Nanobody design against a bacterial methyltransferase DNA-binding domain

Target, a bacterial protein containing a methylated-DNA-[protein]-cysteine S-methyltransferase DNA-binding domain: MSESHPLYQRIYALVRQIPPGKVATYGQIARLVGGCTPRMVGYAMAAVPNGSDVPWQRVINSRGGISPRANPFGELAQRALLEAEGIRFDENGRADLETCAWLGPDLI

Starting binder, a 116-residue nanobody (VHH): QLQLVESGGGLVQAGGSMRLSCAASGTISLLVMGWHRQAPGKQRELVAKIGSSVSEYDDSVKGRFTISRDNTKNTVYLQMNSLKVEDTAVYYCAASLVVFPNEIYWGQGTQVTVSS

Structure prediction before any mutation:
């Protein structure tokens, strides 16, 4: 399903470039991909199949926080993955974007 | 393959305390874990959940229940204090692999009965 989505494949290709310990915002990804909105990036992250190498956890909101989900464990799982990569969250559940924000791809 | 084994339930008087345990086996992957409960005639509801560094509670149990985990193994605990008759329910351990959080695994449940 997600493999037949040309827009999603462009989003996934970019997201794979985010290194461990760095994050991007939905808006940053949307601007770099072009032709999509931050909401479309969110849909693409939610559609990542089990077993995929796409690091969906590295995409967070513009306040440095993890967006709520219907899955009761989804927020805690994303946070646990990011913490295992060395990202720290403050008492309000926000990562320090000045230290962990990805600066974008190195396009040769 | 992920299996959850609960223990610690039983009968307790109102105002008393009880500790539930849940051991996960069948994986070495990091888990998000929690407890849900289902009272007779009611829907199953979240009680508490714990990730790697944070825990969250339903408002009805805040200040009375504490969720914790053993960081060296996939075991979660629920310490229940100041128990009330309305806490009577079957308590279910739940877990997801952190990498696949949409797949939720459930224990068989353990009965907690709080008598007045």
């Amino acid at each position: 399903m997600s493999e037949s989505h040309p827009l999603y494949q462009r989003i996934y290709a970019l997201v794979r470039q985010i290194p461990p310990g760095k994050v991007a915002t939905y808006g940053q990804i949307a601007r770099l991909v072009g032709g999509c909105t931050p909401r479309m990036v969110g849909y693409a992250m939610a559609a990542v199949p089990n077993g995929s190498d796409v690091p969906w956890q590295r995409v967070i909101n513009s306040r440095g926080g993890i967006s709520p989900r219907a899955n009761p464990f989804g927020e805690l799982a994303q946070r646990a993955l990011l913490e295992a990569e060395g990202i720290r969250f403050d008492e309000n559940g926000r990562a320090d974007l000045e230290t962990c924000a990805w600066l974008g791809p190195d396009l040769i | 393959q992920l299996q959850l084994v609960e223990s610690g339930g039983g009968l307790v008087q109102a105002g008393g305390s009880m500790r539930l345990s849940c051991a996960a086996s069948g994986t070495i992957s990091l888990l998000v874990m929690g407890w849900h409960r289902q009272a007779p005639g009611k829907q199953r509801e979240l009680v508490a959940k714990i990730g790697s560094s944070v825990s969250e509670y339903d408002d009805s149990v805040k200040g009375r229940f504490t969720i914790s985990r053993d960081n060296t193994k996939n075991t979660v605990y629920l310490q229940m204090n100041s128990l009330k008759v309305e806490d009577t329910a079957v308590y279910y351990c739940a877990a997801s692999l952190v990498v696949f959080p949409n797949e939720i695994y459930w224990g068989q449940g353990t009965q907690v009965t709080v008598s007045s």

The site consists of a helical stretch of the target from F73 to E83, together with its loop residues N50, W56, N71 and P72. Numbering is sequential along each chain and follows no antibody scheme. Every change is made in the binder, and each candidate is built on and compared with the reference, the best design so far. All structures and binding effects described here are computed predictions, not measurements.

Candidate 1. F100R changes a CDR3 phenylalanine that rests against target N50 and G51. Set against the reference, its predicted binding is judged better. R100 keeps the contact with N50 and lets go of G51. A polar side chain probably suits this polar loop better than a hydrophobic ring does. F100R is carried forward.

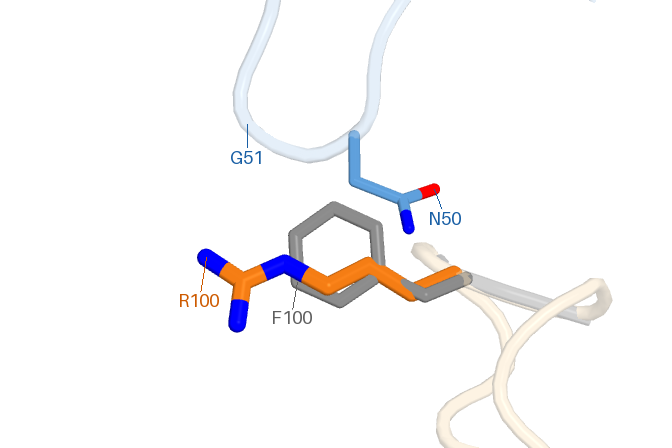
F100R beside target N50 and G51, with the old side chain in gray, the new one in orange and target residues in blue. Throughout, dashed lines are the polar contacts of just the one model drawn; the description keeps to bonds found in a majority of the models.

Candidate 2. I50V+N102Y alters a CDR2 isoleucine that grazes target L76 and a CDR3 asparagine that hydrogen-bonds to target N71. With this pair, predicted binding gets far worse. No reliable pose emerges, so there are no new contacts to read. Tyrosine may be too large to reproduce the asparagine's hydrogen bond, although its effect cannot be separated from that of I50V. The reference stands.

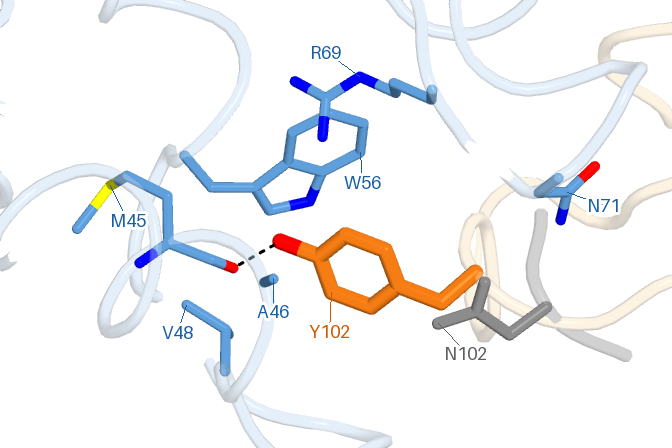
N102Y with target residues including W56, R69 and N71.

Candidate 3. E56K+V99T replaces a CDR2 glutamate lying near the like-charged target E75 and a CDR3 valine that brushes target L81. The variant outperforms the reference in predicted binding. K56 lightly touches target E75 and L76, and T99 does the same with W56 and L81. Elsewhere, binder V54 gains contact with target L76 and binder P101 with F73, while binder S53 loses a hydrogen bond to R79. Relief of charge repulsion is a plausible reason for the gain, but neither change is tested alone. Both enter the reference.

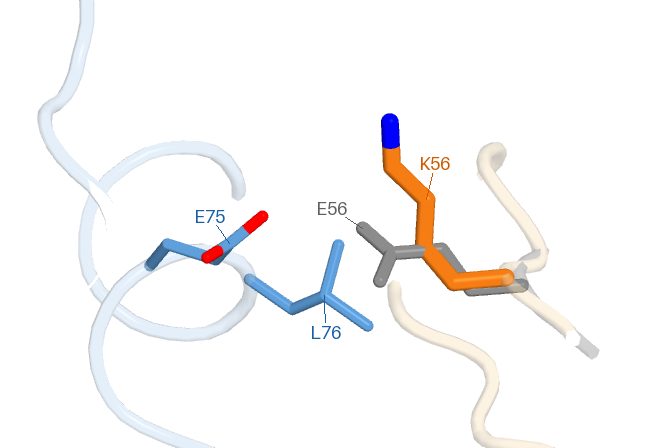
E56K with target E75 and L76.

Candidate 4. V32F+I50A changes a CDR1 valine nestled against target F73, L76 and A77, along with the isoleucine at the edge of L76. If the pair is applied, binding is expected to go down sharply. The binder can no longer be placed with confidence. Phenylalanine probably overfills the valine's space against the helix, and shortening I50 could also loosen the nanobody's own structure. Neither is kept.

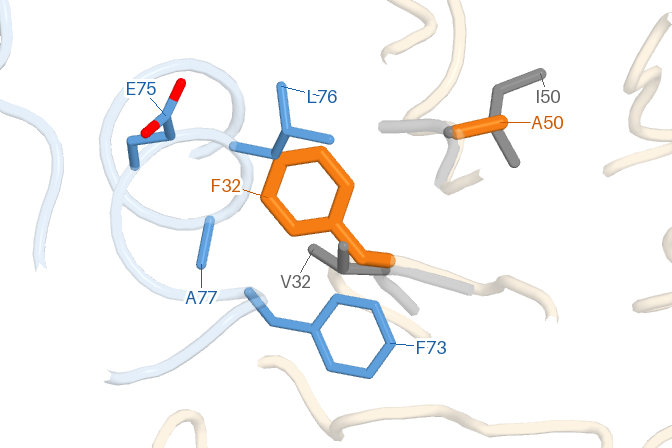
V32F+I50A laid onto the earlier design's pose, with target F73, E75, L76 and A77.

Candidate 5. S96A removes the hydroxyl from a CDR3 serine in marginal contact with target F73. The variant is predicted to bind about as well as the reference. A96 touches F73 just as lightly, which suggests that the hydroxyl contributes little here. The reference keeps S96.

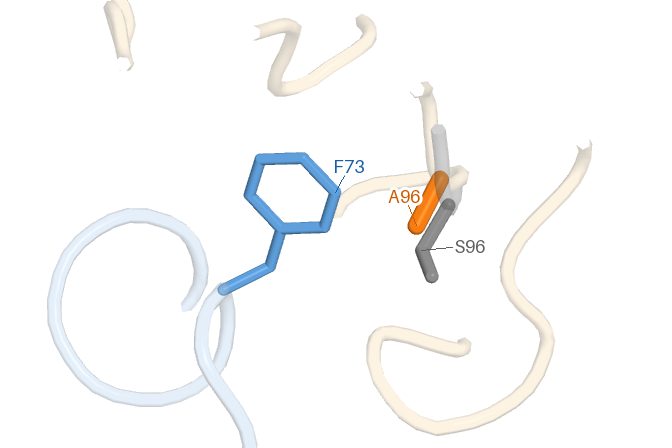
S96A with target F73.

Candidate 6. L30W+E103H alters two peripheral residues: L30 in CDR1 skims target A80, and E103 in CDR3 now only just reaches target N50. The pair leaves modelled binding essentially unchanged. Neither new side chain holds a steady contact, and binder V54 slips away from target L76. Both positions seem to matter little to the interface. The changes are set aside.

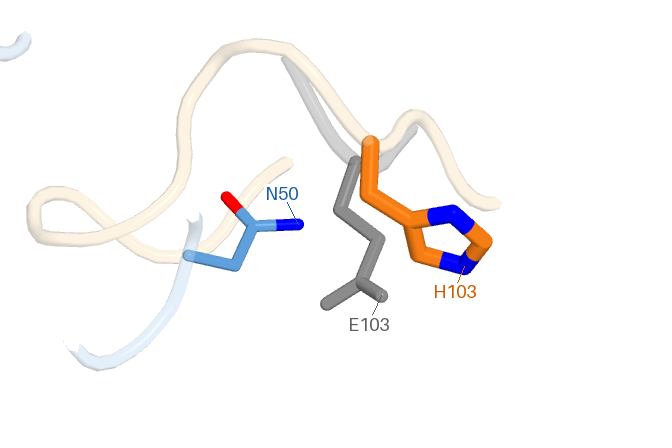
E103H with target N50.

Candidate 7. V32F+S53D+V54A+A95L spans all three CDRs. V32 sits against target F73, L76 and A77, and V54 against L76 and R79, while S53 grazes E83 and A95 grazes F73. Compared with the reference, predicted binding is judged far worse, and no dependable pose is found. Larger side chains at 32 and 95 may crowd the helix, D53 may repel target E83, and A54 offers less hydrophobic surface. These effects cannot be told apart, and the reference stands.

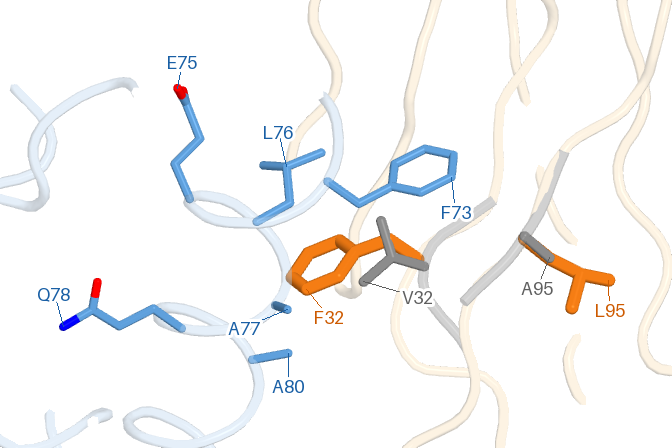
V32F+A95L overlaid on the earlier design's pose, with target residues including F73, L76, A77 and A80.

Candidate 8. V32Y+S52L+V54Y+A94Y again changes the valines that face the target helix. It also replaces S52 in CDR2, which hydrogen-bonds to target E83, and A94 in CDR3, which lies against F73. Here computed binding gets much worse, and the binder's placement is uncertain. Every change adds bulk, so crowding is a likely cause, and leucine cannot supply the serine's side-chain hydrogen bond. None is retained.

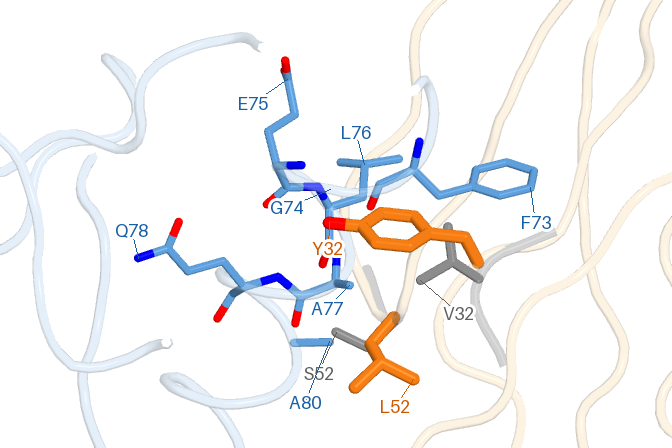
V32Y+S52L laid onto the earlier design's pose, with target residues including F73, L76, A77 and A80.

Candidate 9. E103D shortens the acidic CDR3 residue that lightly touches target N50. Its predicted binding parallels that of the reference. D103 forms a hydrogen bond to N50, but a bond at the rim of an interface competes with water and may bring little net gain. The reference keeps E103.

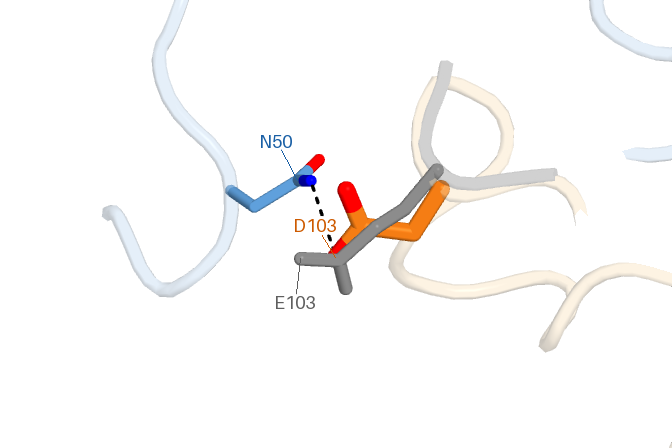
E103D with target N50.

Candidate 10. V32P puts proline in place of the CDR1 valine that meets target F73, L76 and A77. With this change applied, binding is predicted to fall steeply. P32 still meets the same residues, and binder S53 regains its hydrogen bond to target R79. However, binder K49, V54 and V98 lose their close contacts with target F73, L76 and A80, respectively. Proline restricts the backbone and lacks an amide hydrogen, so it may distort the surface that the binder presents to the helix. V32 stays.

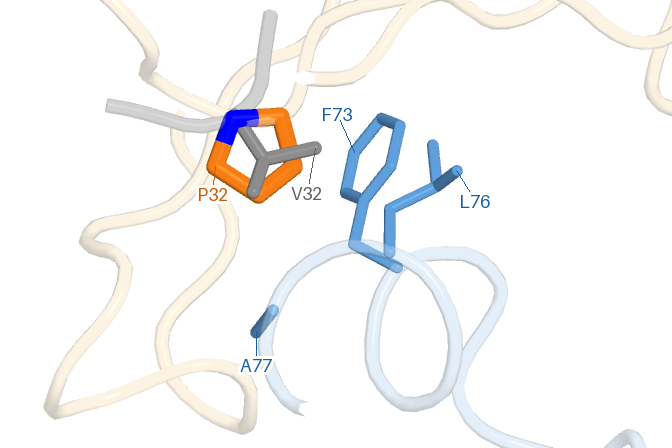
V32P with target F73, L76 and A77.

Candidate 11. L30N+S96A+V98Y+E103D changes V98 in CDR3, which lies across target A77, A80 and L81. L30, S96 and E103 have only glancing contacts, with target A80, F73 and N50, respectively. The combination is predicted to make the nanobody bind better. Y98 covers the same residues as the valine did, and both A96 and binder framework residue H36 now sit against F73. N30 has no stable contact, and D103 only brushes N50. S96A and E103D each made little difference alone, so fuller coverage of the hydrophobic patch by tyrosine is a reasonable explanation, though L30N or a joint effect could also contribute. All four changes enter the reference.

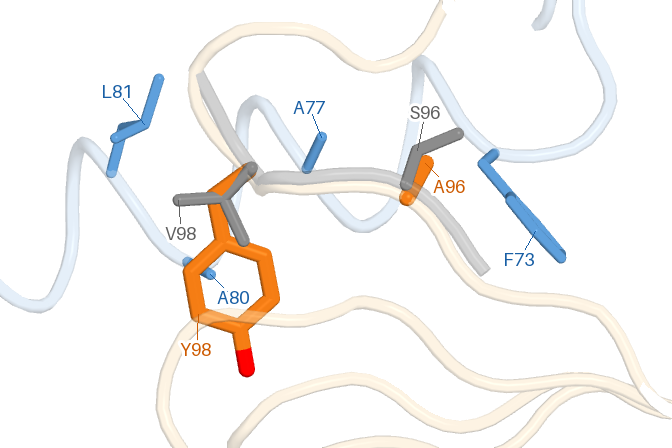
V98Y+S96A with target F73, A77, A80 and L81.

Candidate 12. G34N+N102D changes a CDR1 glycine at the fringe of target F73 and the asparagine that hydrogen-bonds to target N71. The pair greatly weakens predicted binding and leaves no trustworthy pose. There may be no room for a side chain at 34, and aspartate cannot donate a hydrogen bond as the asparagine amide can. Either change could be responsible, and neither is kept.

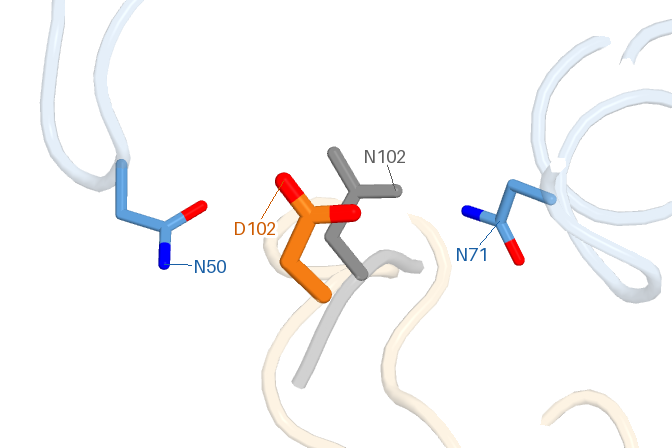
N102D overlaid on the earlier design's pose, with target N50 and N71.

Candidate 13. A96S+Y98V+R100F+I104G restores three starting residues in CDR3 and removes the side chain of I104, which rests on target P72 and F73. In the reference, A96 contacts target F73, Y98 contacts A77, A80 and L81, and R100 contacts N50. Against the reference, modelled binding is judged far worse, with no well-defined pose. The starting design forms an interface with S96, V98 and F100, so suspicion falls on the loss of I104's hydrophobic contact, although the reversions probably cost something too. The reference stands.

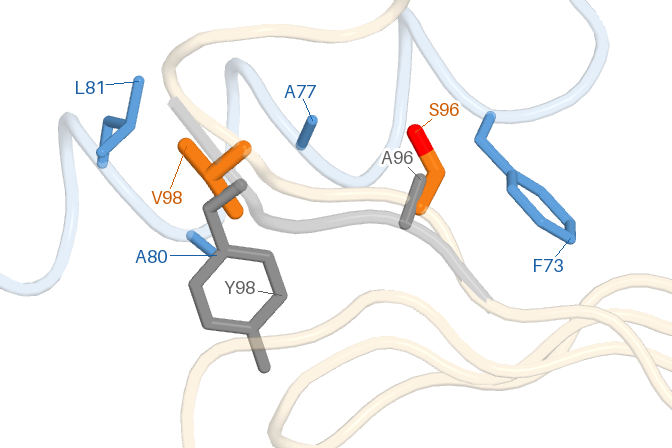
Y98V+A96S laid onto the earlier design's pose, with target F73, A77, A80 and L81.

Candidate 14. N102P changes only the asparagine that hydrogen-bonds to target N71. In this case predicted binding gets far worse, and the complex cannot be modelled with confidence. Proline removes the side-chain amide and constrains the backbone, so the loss may reflect both the missing bond and a reshaped CDR3. N102 stays.

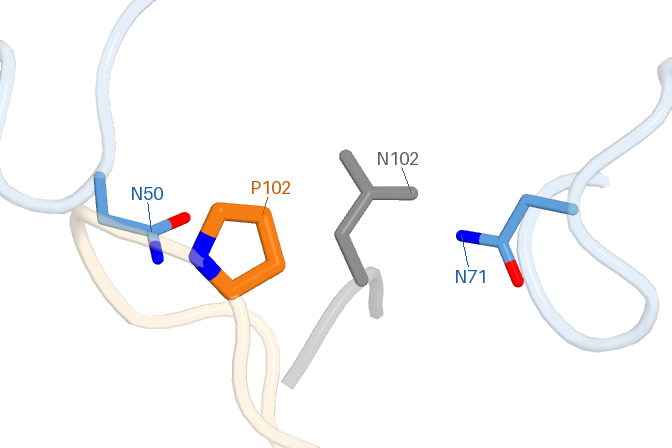
N102P overlaid on the earlier design's pose, with target N50 and N71.

Candidate 15. R100S replaces the arginine lying against target N50 with a small, neutral, polar residue. The variant roughly matches the reference in predicted binding, even though S100 hardly reaches N50. This suggests that the gain in candidate 1 owes more to replacing phenylalanine with something polar than to arginine's charge or length. The reference keeps R100.

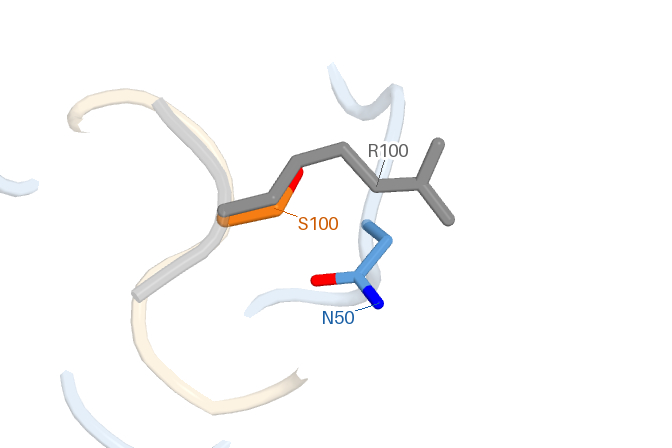
R100S with target N50.

Candidate 16. V54I+A96S+Y98V+N102G changes V54, which contacts target R79, A96, which contacts F73, and Y98, which covers A77, A80 and L81. It also removes the asparagine bonded to target N71. If these changes are applied, binding is expected to go down. I54 reaches both L76 and R79, and V98 retains the tyrosine's partners. However, S96 and G102 only graze F73 and N71, respectively, and binder H36 loses its contact with F73. The missing hydrogen bond and thinner cover over the helix probably outweigh anything I54 adds, though no single cause is isolated. The candidate is dropped.

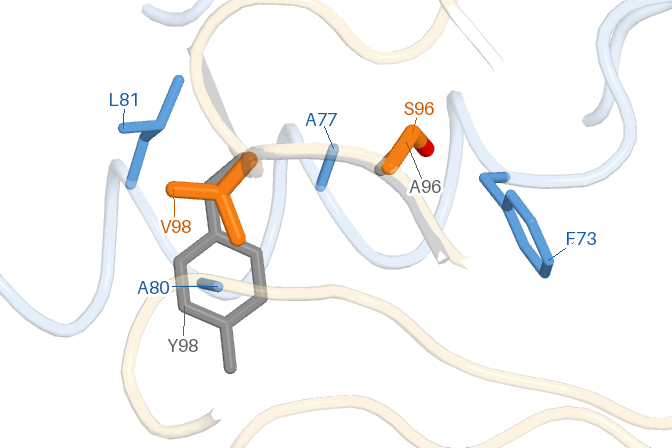
Y98V+A96S with target F73, A77, A80 and L81.

The best design overall is candidate 11, which differs from the start by L30N+E56K+S96A+V98Y+V99T+F100R+E103D. Its predicted binding is far better than that of the starting design, and its interface is modelled with confidence.

Final binder: QLQLVESGGGLVQAGGSMRLSCAASGTISNLVMGWHRQAPGKQRELVAKIGSSVSKYDDSVKGRFTISRDNTKNTVYLQMNSLKVEDTAVYYCAAALYTRPNDIYWGQGTQVTVSS

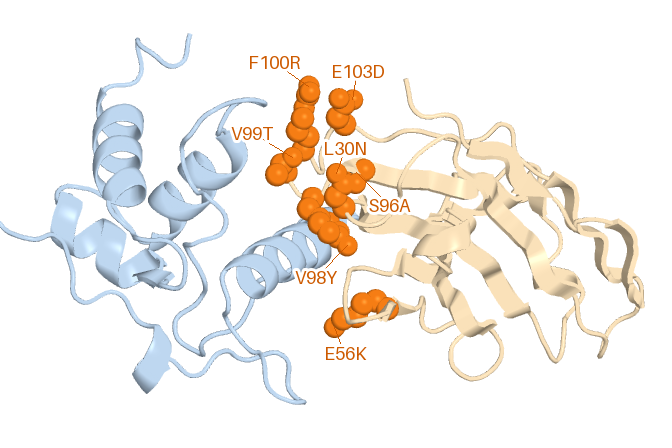
The whole final complex, with the target in pale blue, the binder in pale orange and the side chains that differ from the start as orange spheres.

The predictions favor a binder that fits closely around target F73 and the adjoining helix face. Binder V32, H36, K49, A94, A96, P101 and I104 all meet that ring, and K49 also hydrogen-bonds to the backbone of target P72. Compact residues appear to suit 32, 94 and 96, with a hydrophobic side chain at 104. There is room for an aromatic ring at 98, over target A77, A80 and L81.

Around this core, the favored design matches the target's polar groups. Binder N102 and the backbone of P101 hydrogen-bond to target N71, and binder S52 and S53 do so to target E83. Binder V54 lies against target R79, and K56 forms a salt bridge with target E75 in the final model. Position 100 does better with a polar residue, long or short, than with phenylalanine, while 30 and 103 tolerate varied side chains.

The predictions argue most directly against proline at 32 or 102. On the less certain evidence of combined changes, they also disfavor aromatics at 32, added bulk at 34, 94 or 95, other replacements for N102, glycine at 104, and acidic residues facing target E75 or E83.